Our starting design is a 91-residue minibinder that lays two helices against a largely helical face of its target, an Hpt domain protein from Rubinisphaera. Every structure and binding outcome here is computed, and nothing has been measured.

The target sequence is: MDAGKQEDIMSNQRPSNTAPVLDKEAALLRMGGDEEILAMLGEAFLEDVPQLMDDLQKAVSDDDAKQVHYNAHKVKGLAANFDARATCEVAAELEQTAKRGDTSQAARLADQLKFEVDQLQAAIRQDVIQHG

The starting binder is: SNVLTPEERKRVRALIKRIEKLLKNNIELEKEVIEELEEVEKEVEENKEDDDVLEAAKATETEVENVRDMISAVIDILERLIKRLEEALAQ

Predicted structure:
Amino acid sequence: MDAGKQEDIMSNQRPSNTAPVLDKEAALLRMGGDEEILAMLGEAFLEDVPQLMDDLQKAVSDDDAKQVHYNAHKVKGLAANFDARATCEVAAELEQTAKRGDTSQAARLADQLKFEVDQLQAAIRQDVIQHG
Amino acid sequence: SNVLTPEERKRVRALIKRIEKLLKNNIELEKEVIEELEEVEKEVEENKEDDDVLEAAKATETEVENVRDMISAVIDILERLIKRLEEALAQ
Repeated sequence: MDAGKQEDIMSNQRPSNTAPVLDKEAALLRMGGDEEILAMLGEAFLEDVPQLMDDLQKAVSDDDAKQVHYNAHKVKGLAANFDARATCEVAAELEQTAKRGDTSQAARLADQLKFEVDQLQAAIRQDVIQHG
Repeated sequence: SNVLTPEERKRVRALIKRIEKLLKNNIELEKEVIEELEEVEKEVEENKEDDDVLEAAKATETEVENVRDMISAVIDILERLIKRLEEALAQ
């Protein structure tokens, strides 16, 4: 196993591969240029998303397609505020498969979403929330 | 103590007003997006027999639904932020 395998693994981790984790400038423009309000949205994301992800994982374990749909939908909406393309794409895929009642890929997509949410949380802490 | 100074209280009230303006704008935008969604839903129904037009209309419907859902999430967060700030003023 060599460098080629590691590159393949990294490719499998993110849609598009070149997309930024979030787009602060686009998000800020949507908030009227108000950095303080954008930072408060970032704090709210960090407060809300852990419970949503826990509920999502439980829904996947319970094979509860309605709750998978609901929690993926909520994560998608919150992530969109930061133009987090990769997170939104994975959440949308999970939402749509759950809407069809198809839970065959739910565990894989939920794991992928967890990875993207972890990256987004780190980016929000670093780029959106000001250090005092 | 947890008591806000007069200067801090003035700043919190100004912040609430800025958030309320964004909230009002998002509520108005949500209404416009809901109307657009109703028109796109009508387009989907009217074009059920033309596969190319139907596929394009359904793609548009999905995009508009995503925009509505983003706005709804923003509204929920902004309302919660106002509530927390009002609670801080009440102390």

On the binder's first helix, L15, I19 and L22 cover a patch formed by target M31, E36, I37 and M40. Binder R11 forms a salt bridge with target E36, and binder R18 pairs with target D34 and E36. The second helix sets M70, A73, I77, L81 and L85 against the target, while its D76, R80 and R84 pair with target K74, D48 and E47, respectively. Each step changes the working design, meaning the best binder so far, and is judged against it.

Following R11I and D69E, predicted binding to the target is reduced. Binder position 11 gives up its salt bridge to target E36, and position 69 loses its faint contact with target H73 and K76. The missing charge pair is a plausible cause, but the two substitutions come together, so we cannot divide the blame.

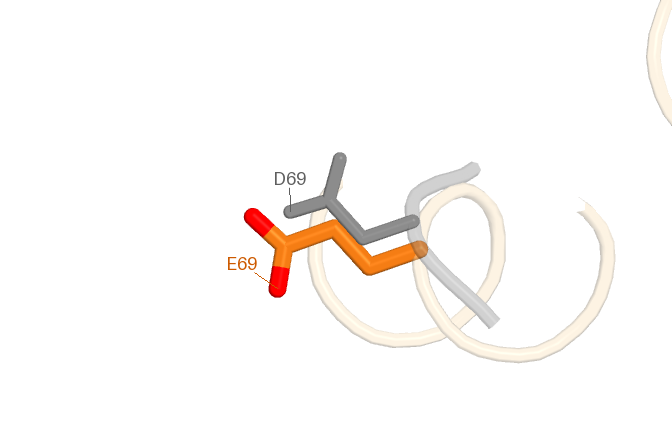
D69E, with the old binder laid onto the new pose, the old side chain gray and the new one orange; target residues, blue in these close-ups, are too distant to appear here. Here and below, any dashes link polar atoms that lie close in one sampled model; the text counts only contacts that most of the models share.

When you put D51G and N66D into the binder, predicted affinity rises. Position 51 has no lasting contact with the target in either form, and position 66 only grazes target K76 before and after. An aspartate may benefit from that lysine's positive charge, though the contacts do not settle which substitution helps. Both enter the working design.

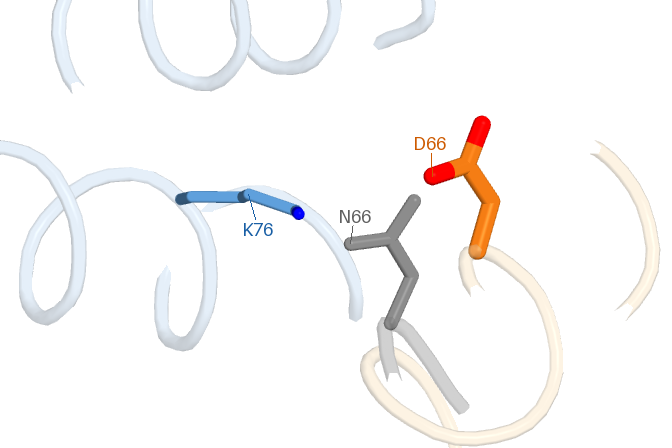
N66D beside target K76.

According to the structural model, I19F with M70V greatly decreases binding. Beforehand, binder I19 rests on target I37, and binder M70 on target R30 and A80. Afterward, the binder cannot be placed reliably. The ring might crowd the first site, or the short, branched valine might underfill the second.

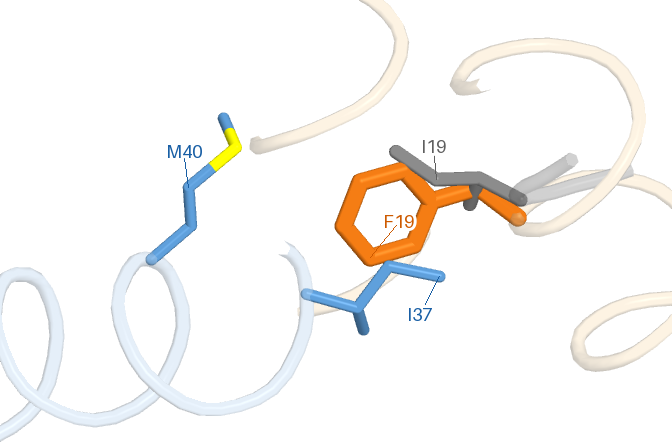
I19F with target I37 and M40.

Following R18W, the complex is predicted to be far less stable. The arginine pairs with target D34 and E36, whereas the tryptophan variant has no dependable docking position. A rigid, neutral ring is presumably a poor replacement for a flexible positive side chain between two acids.

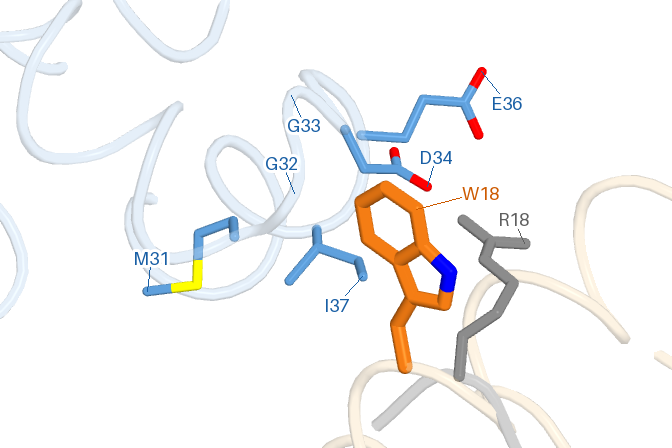
R18W near target M31, D34, E36 and I37.

The predicted effect of L78Y on binding is strongly negative. The binder's leucine only brushes target M31 and I37, while the tyrosine presses on target L41 and hydrogen-bonds to target N81. Meanwhile, binder I77 shifts from target L41 to G77. The new contacts may come at the price of displacing a neighbor.

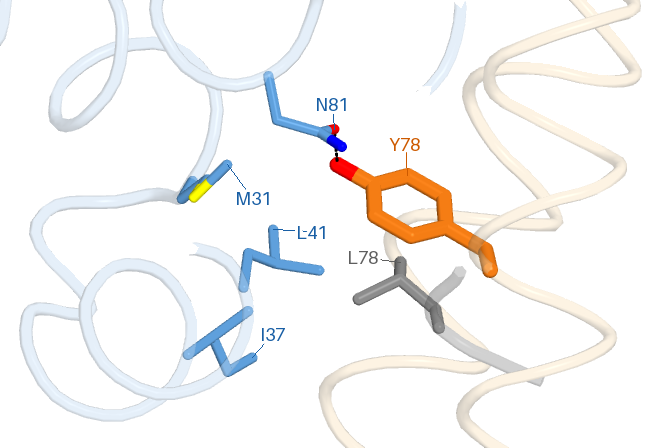
Binder L78Y among target M31, I37, L41 and N81.

Following M70F, computed binding is essentially unaltered. Phenylalanine lies against target R30 and A80 just as methionine does, which suggests that either large hydrophobic side chain can cover this surface. The working design keeps methionine.

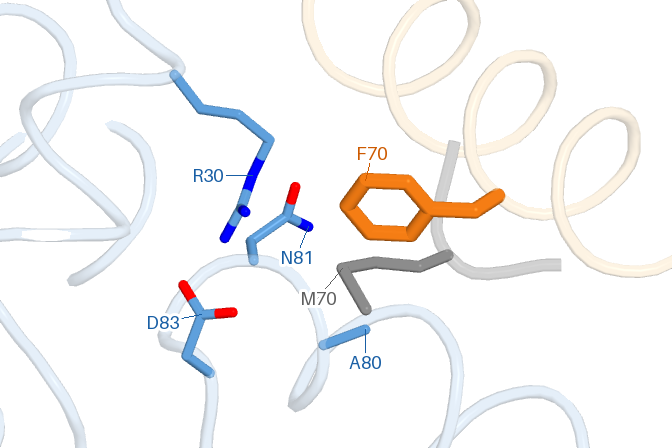
M70F with target R30, A80, N81 and D83.

When you put L78F and L85E into the binder, expected affinity falls sharply. Binder L78 starts out skimming target M31 and I37, with binder L85 resting on target M40, but the variant's placement is too uncertain to read. Extra bulk at 78 could be responsible, as could a charge beside the target's methionine.

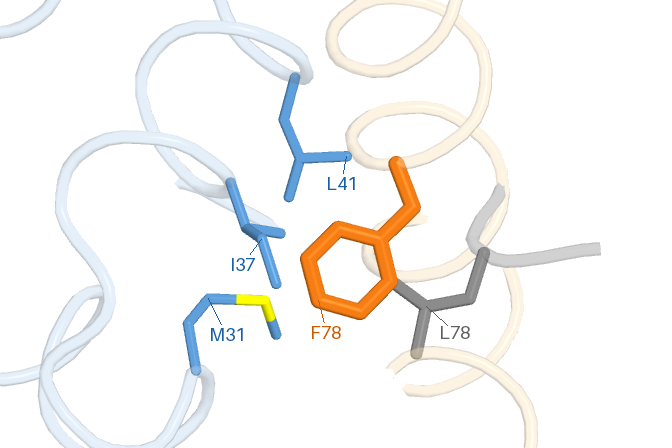
Binder L78F, laid onto the earlier design's pose, with target M31, I37 and L41.

According to the structural model, R18H with R84Q decreases binding severely. These substitutions remove the arginines that pair with target D34 and E36 at one site and E47 at the other, and no convincing arrangement of the complex emerges. Glutamine is neutral and histidine mostly so, making lost charge pairing a likely explanation, though neither change is tested alone.

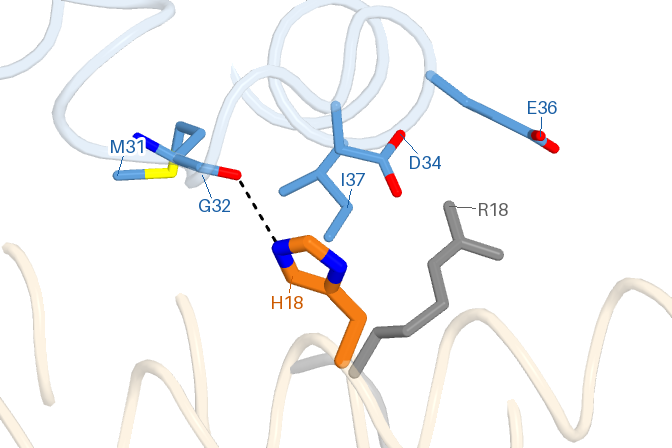
R18H near target M31, D34, E36 and I37.

Following I19L, the modelled complex is more stable. Leucine keeps the contact with target I37, and on the other helix binder A73 gains one with target L78. Leucine has the same size as isoleucine but branches farther from the backbone and favors helices more, so it may let the binder seat more comfortably. I19L joins the working design.

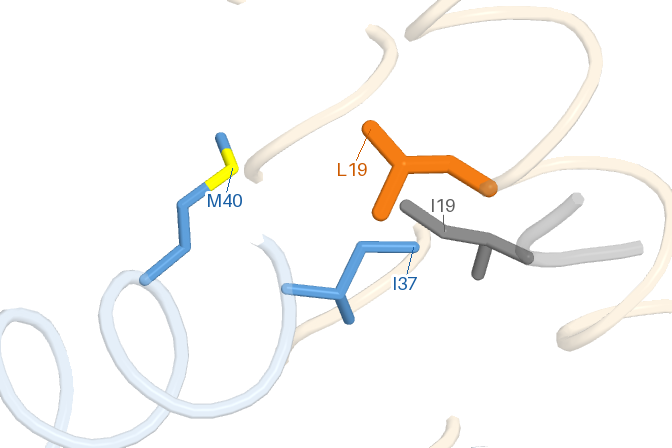
I19L with target I37 and M40.

The computed effect of R80Y on binding is strongly negative. A salt bridge to target D48 becomes a hydrogen bond. Binder I77 and L85 gain contacts, but binder D66 loses the salt bridge it by now makes to target K76, and binder D69 and M70 lose their packing against target H73 and A80. A neutral hydroxyl apparently cannot stand in for the charge.

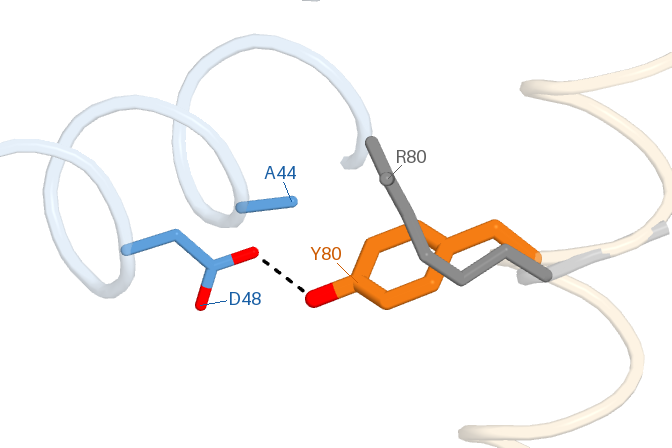
R80Y with target A44 and D48, the old binder laid onto the new pose.

Following L19R, predicted binding is greatly reduced. Leucine sits against target I37, and with arginine in its place the binder finds no trustworthy position. The likely difficulty is pushing a charge into a hydrophobic patch, where it would have to shed its surrounding water.

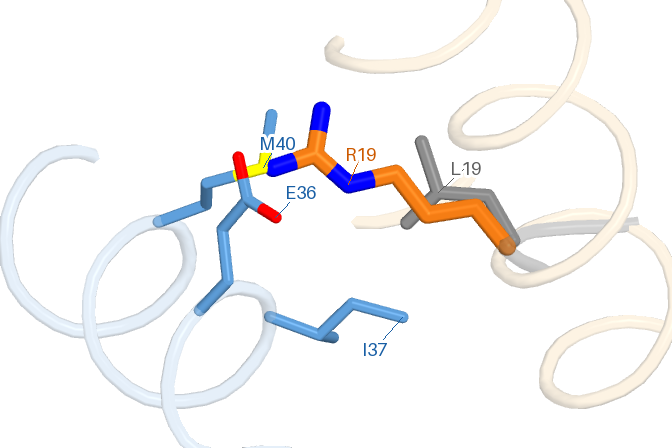
L19R, laid onto the earlier design's pose, with target E36, I37 and M40.

When you put V74A into the binder, predicted affinity roughly holds. Valine nestles against target M31 and L41, whereas alanine just reaches target N81. The contacts do not explain why losing that packing costs so little. With no gain, valine stays.

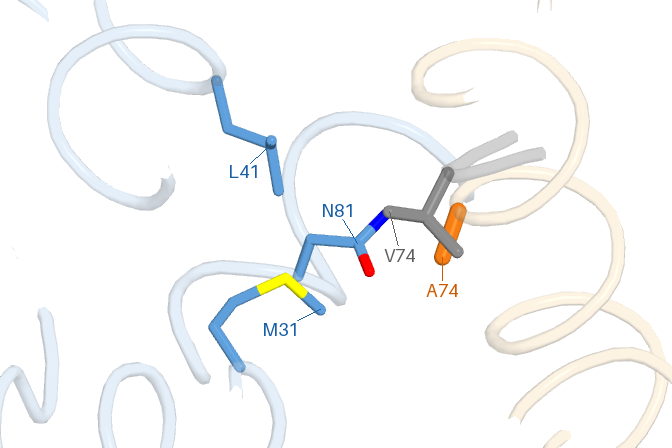
V74A with target M31, L41 and N81.

According to the structural model, I77L decreases binding. Leucine still meets target L41 and L78 but loses target A44. Binder V74 also comes away from target M31 and L41, and the backbone hydrogen bond between binder M70 and target N81 disappears. The exchange that helps at position 19 hurts here, probably because this site suits isoleucine's shape.

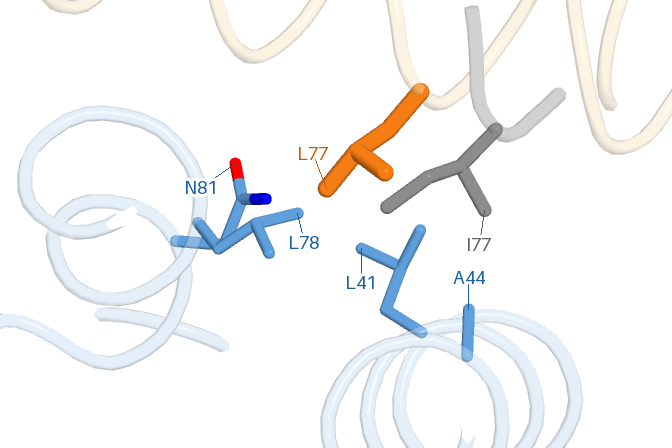
I77L among target L41, A44, L78 and N81.

Following L81F, the complex is predicted to be more stable. The binder's new ring lies on target M40, as the leucine does before it. Binder L19 now reaches target M40 too, binder V74 trades target L41 for N81, and binder R80 adds a salt bridge to target E47, although binder A73 leaves target G77 and L78. Aromatic rings often pair well with methionine, and that, with the wider adjustment, may explain the gain. We carry L81F forward.

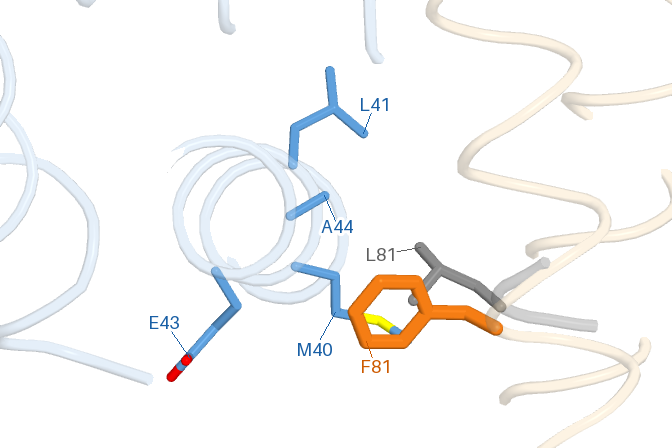
L81F with target M40, L41, E43 and A44.

The modelled effect of I77P on binding is negative. Proline retains the contacts with target L41 and A44, and binder A73 and F81 gain some packing, but binder L22 and V74 both lose target M31. Proline lacks the backbone hydrogen that helps hold a helix together, so a distortion may be spreading across the interface.

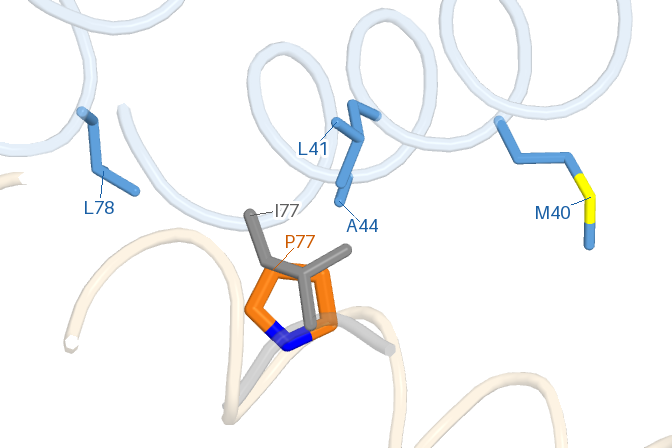
I77P among target M40, L41, A44 and L78.

Following M70F and L78Y together, predicted binding is about the same. Binder F70 keeps packing against target A80 and N81, trades target R30 for G77, and loses the backbone hydrogen bond. Binder Y78, like the leucine, only grazes the target, and contacts elsewhere are both gained and lost. Why is tyrosine tolerated now? Perhaps it no longer displaces binder I77, but we cannot credit M70F, because I19L and L81F have also arrived since the earlier attempt. The pair is not kept.

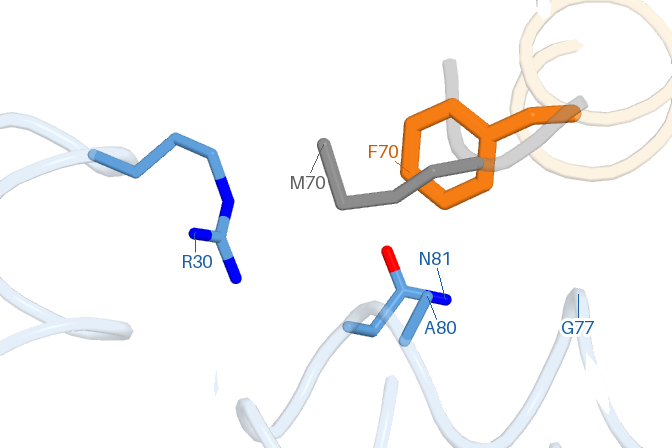
M70F with target R30, G77, A80 and N81.

When you put R80L into the binder, expected affinity falls steeply. Arginine pairs with target E47 and D48, while leucine makes no consistent contact. Binder L15 and F81 gain packing, but binder L19 loses target M40, and hydrogen bonds to target H73 and N81 vanish. Together with R80Y, this points to a need for positive charge here.

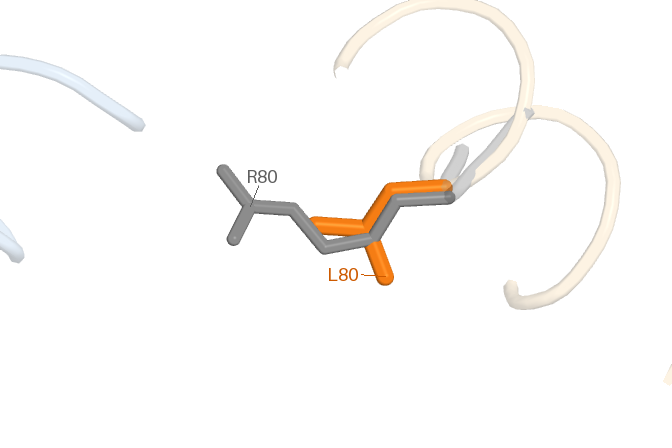
R80L, with the old binder laid onto the new pose and no target residue near enough to draw.

The best design overall therefore carries I19L, D51G, N66D and L81F. It is predicted to bind far better than the starting design, and its interface is modelled with confidence.

Its sequence is: SNVLTPEERKRVRALIKRLEKLLKNNIELEKEVIEELEEVEKEVEENKEDGDVLEAAKATETEVEDVRDMISAVIDILERFIKRLEEALAQ

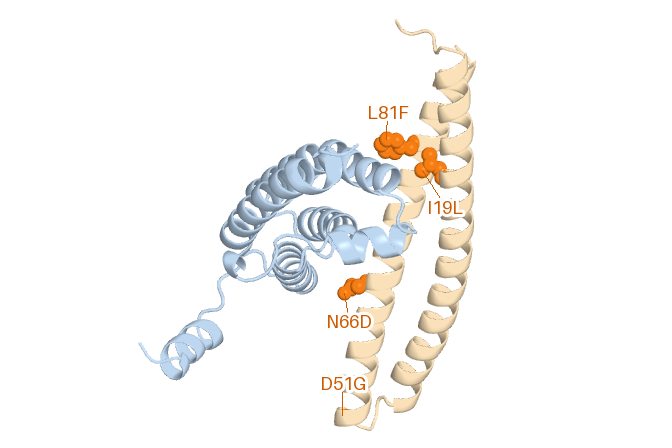
The whole final complex, with the target pale blue, the binder pale orange and the side chains that differ from the start as orange spheres.

So what does this target want from a binder? The predictions favor a hydrophobic center over target M31, I37, M40, L41 and A44, supplied by binder positions 15, 19, 22, 74, 77 and 81. They prefer leucine at 19, isoleucine at 77 and phenylalanine at 81. There is more freedom at 74, which accepts valine or alanine, and at nearby 70, which accepts methionine or phenylalanine.

Around that center, they favor complementary charges, most clearly binder R18 facing target D34 and E36, and binder R80 facing target E47 and D48. Binder R11, R84 and D66 pair with target E36, E47 and K76, though each is changed only alongside another substitution, so its own contribution is less certain.

The predictions argue against replacing those arginines with neutral side chains, putting arginine at binder position 19, or placing proline in the helix at 77. They also suggest caution with an aromatic ring at binder position 78, where the result appears to depend on the rest of the design.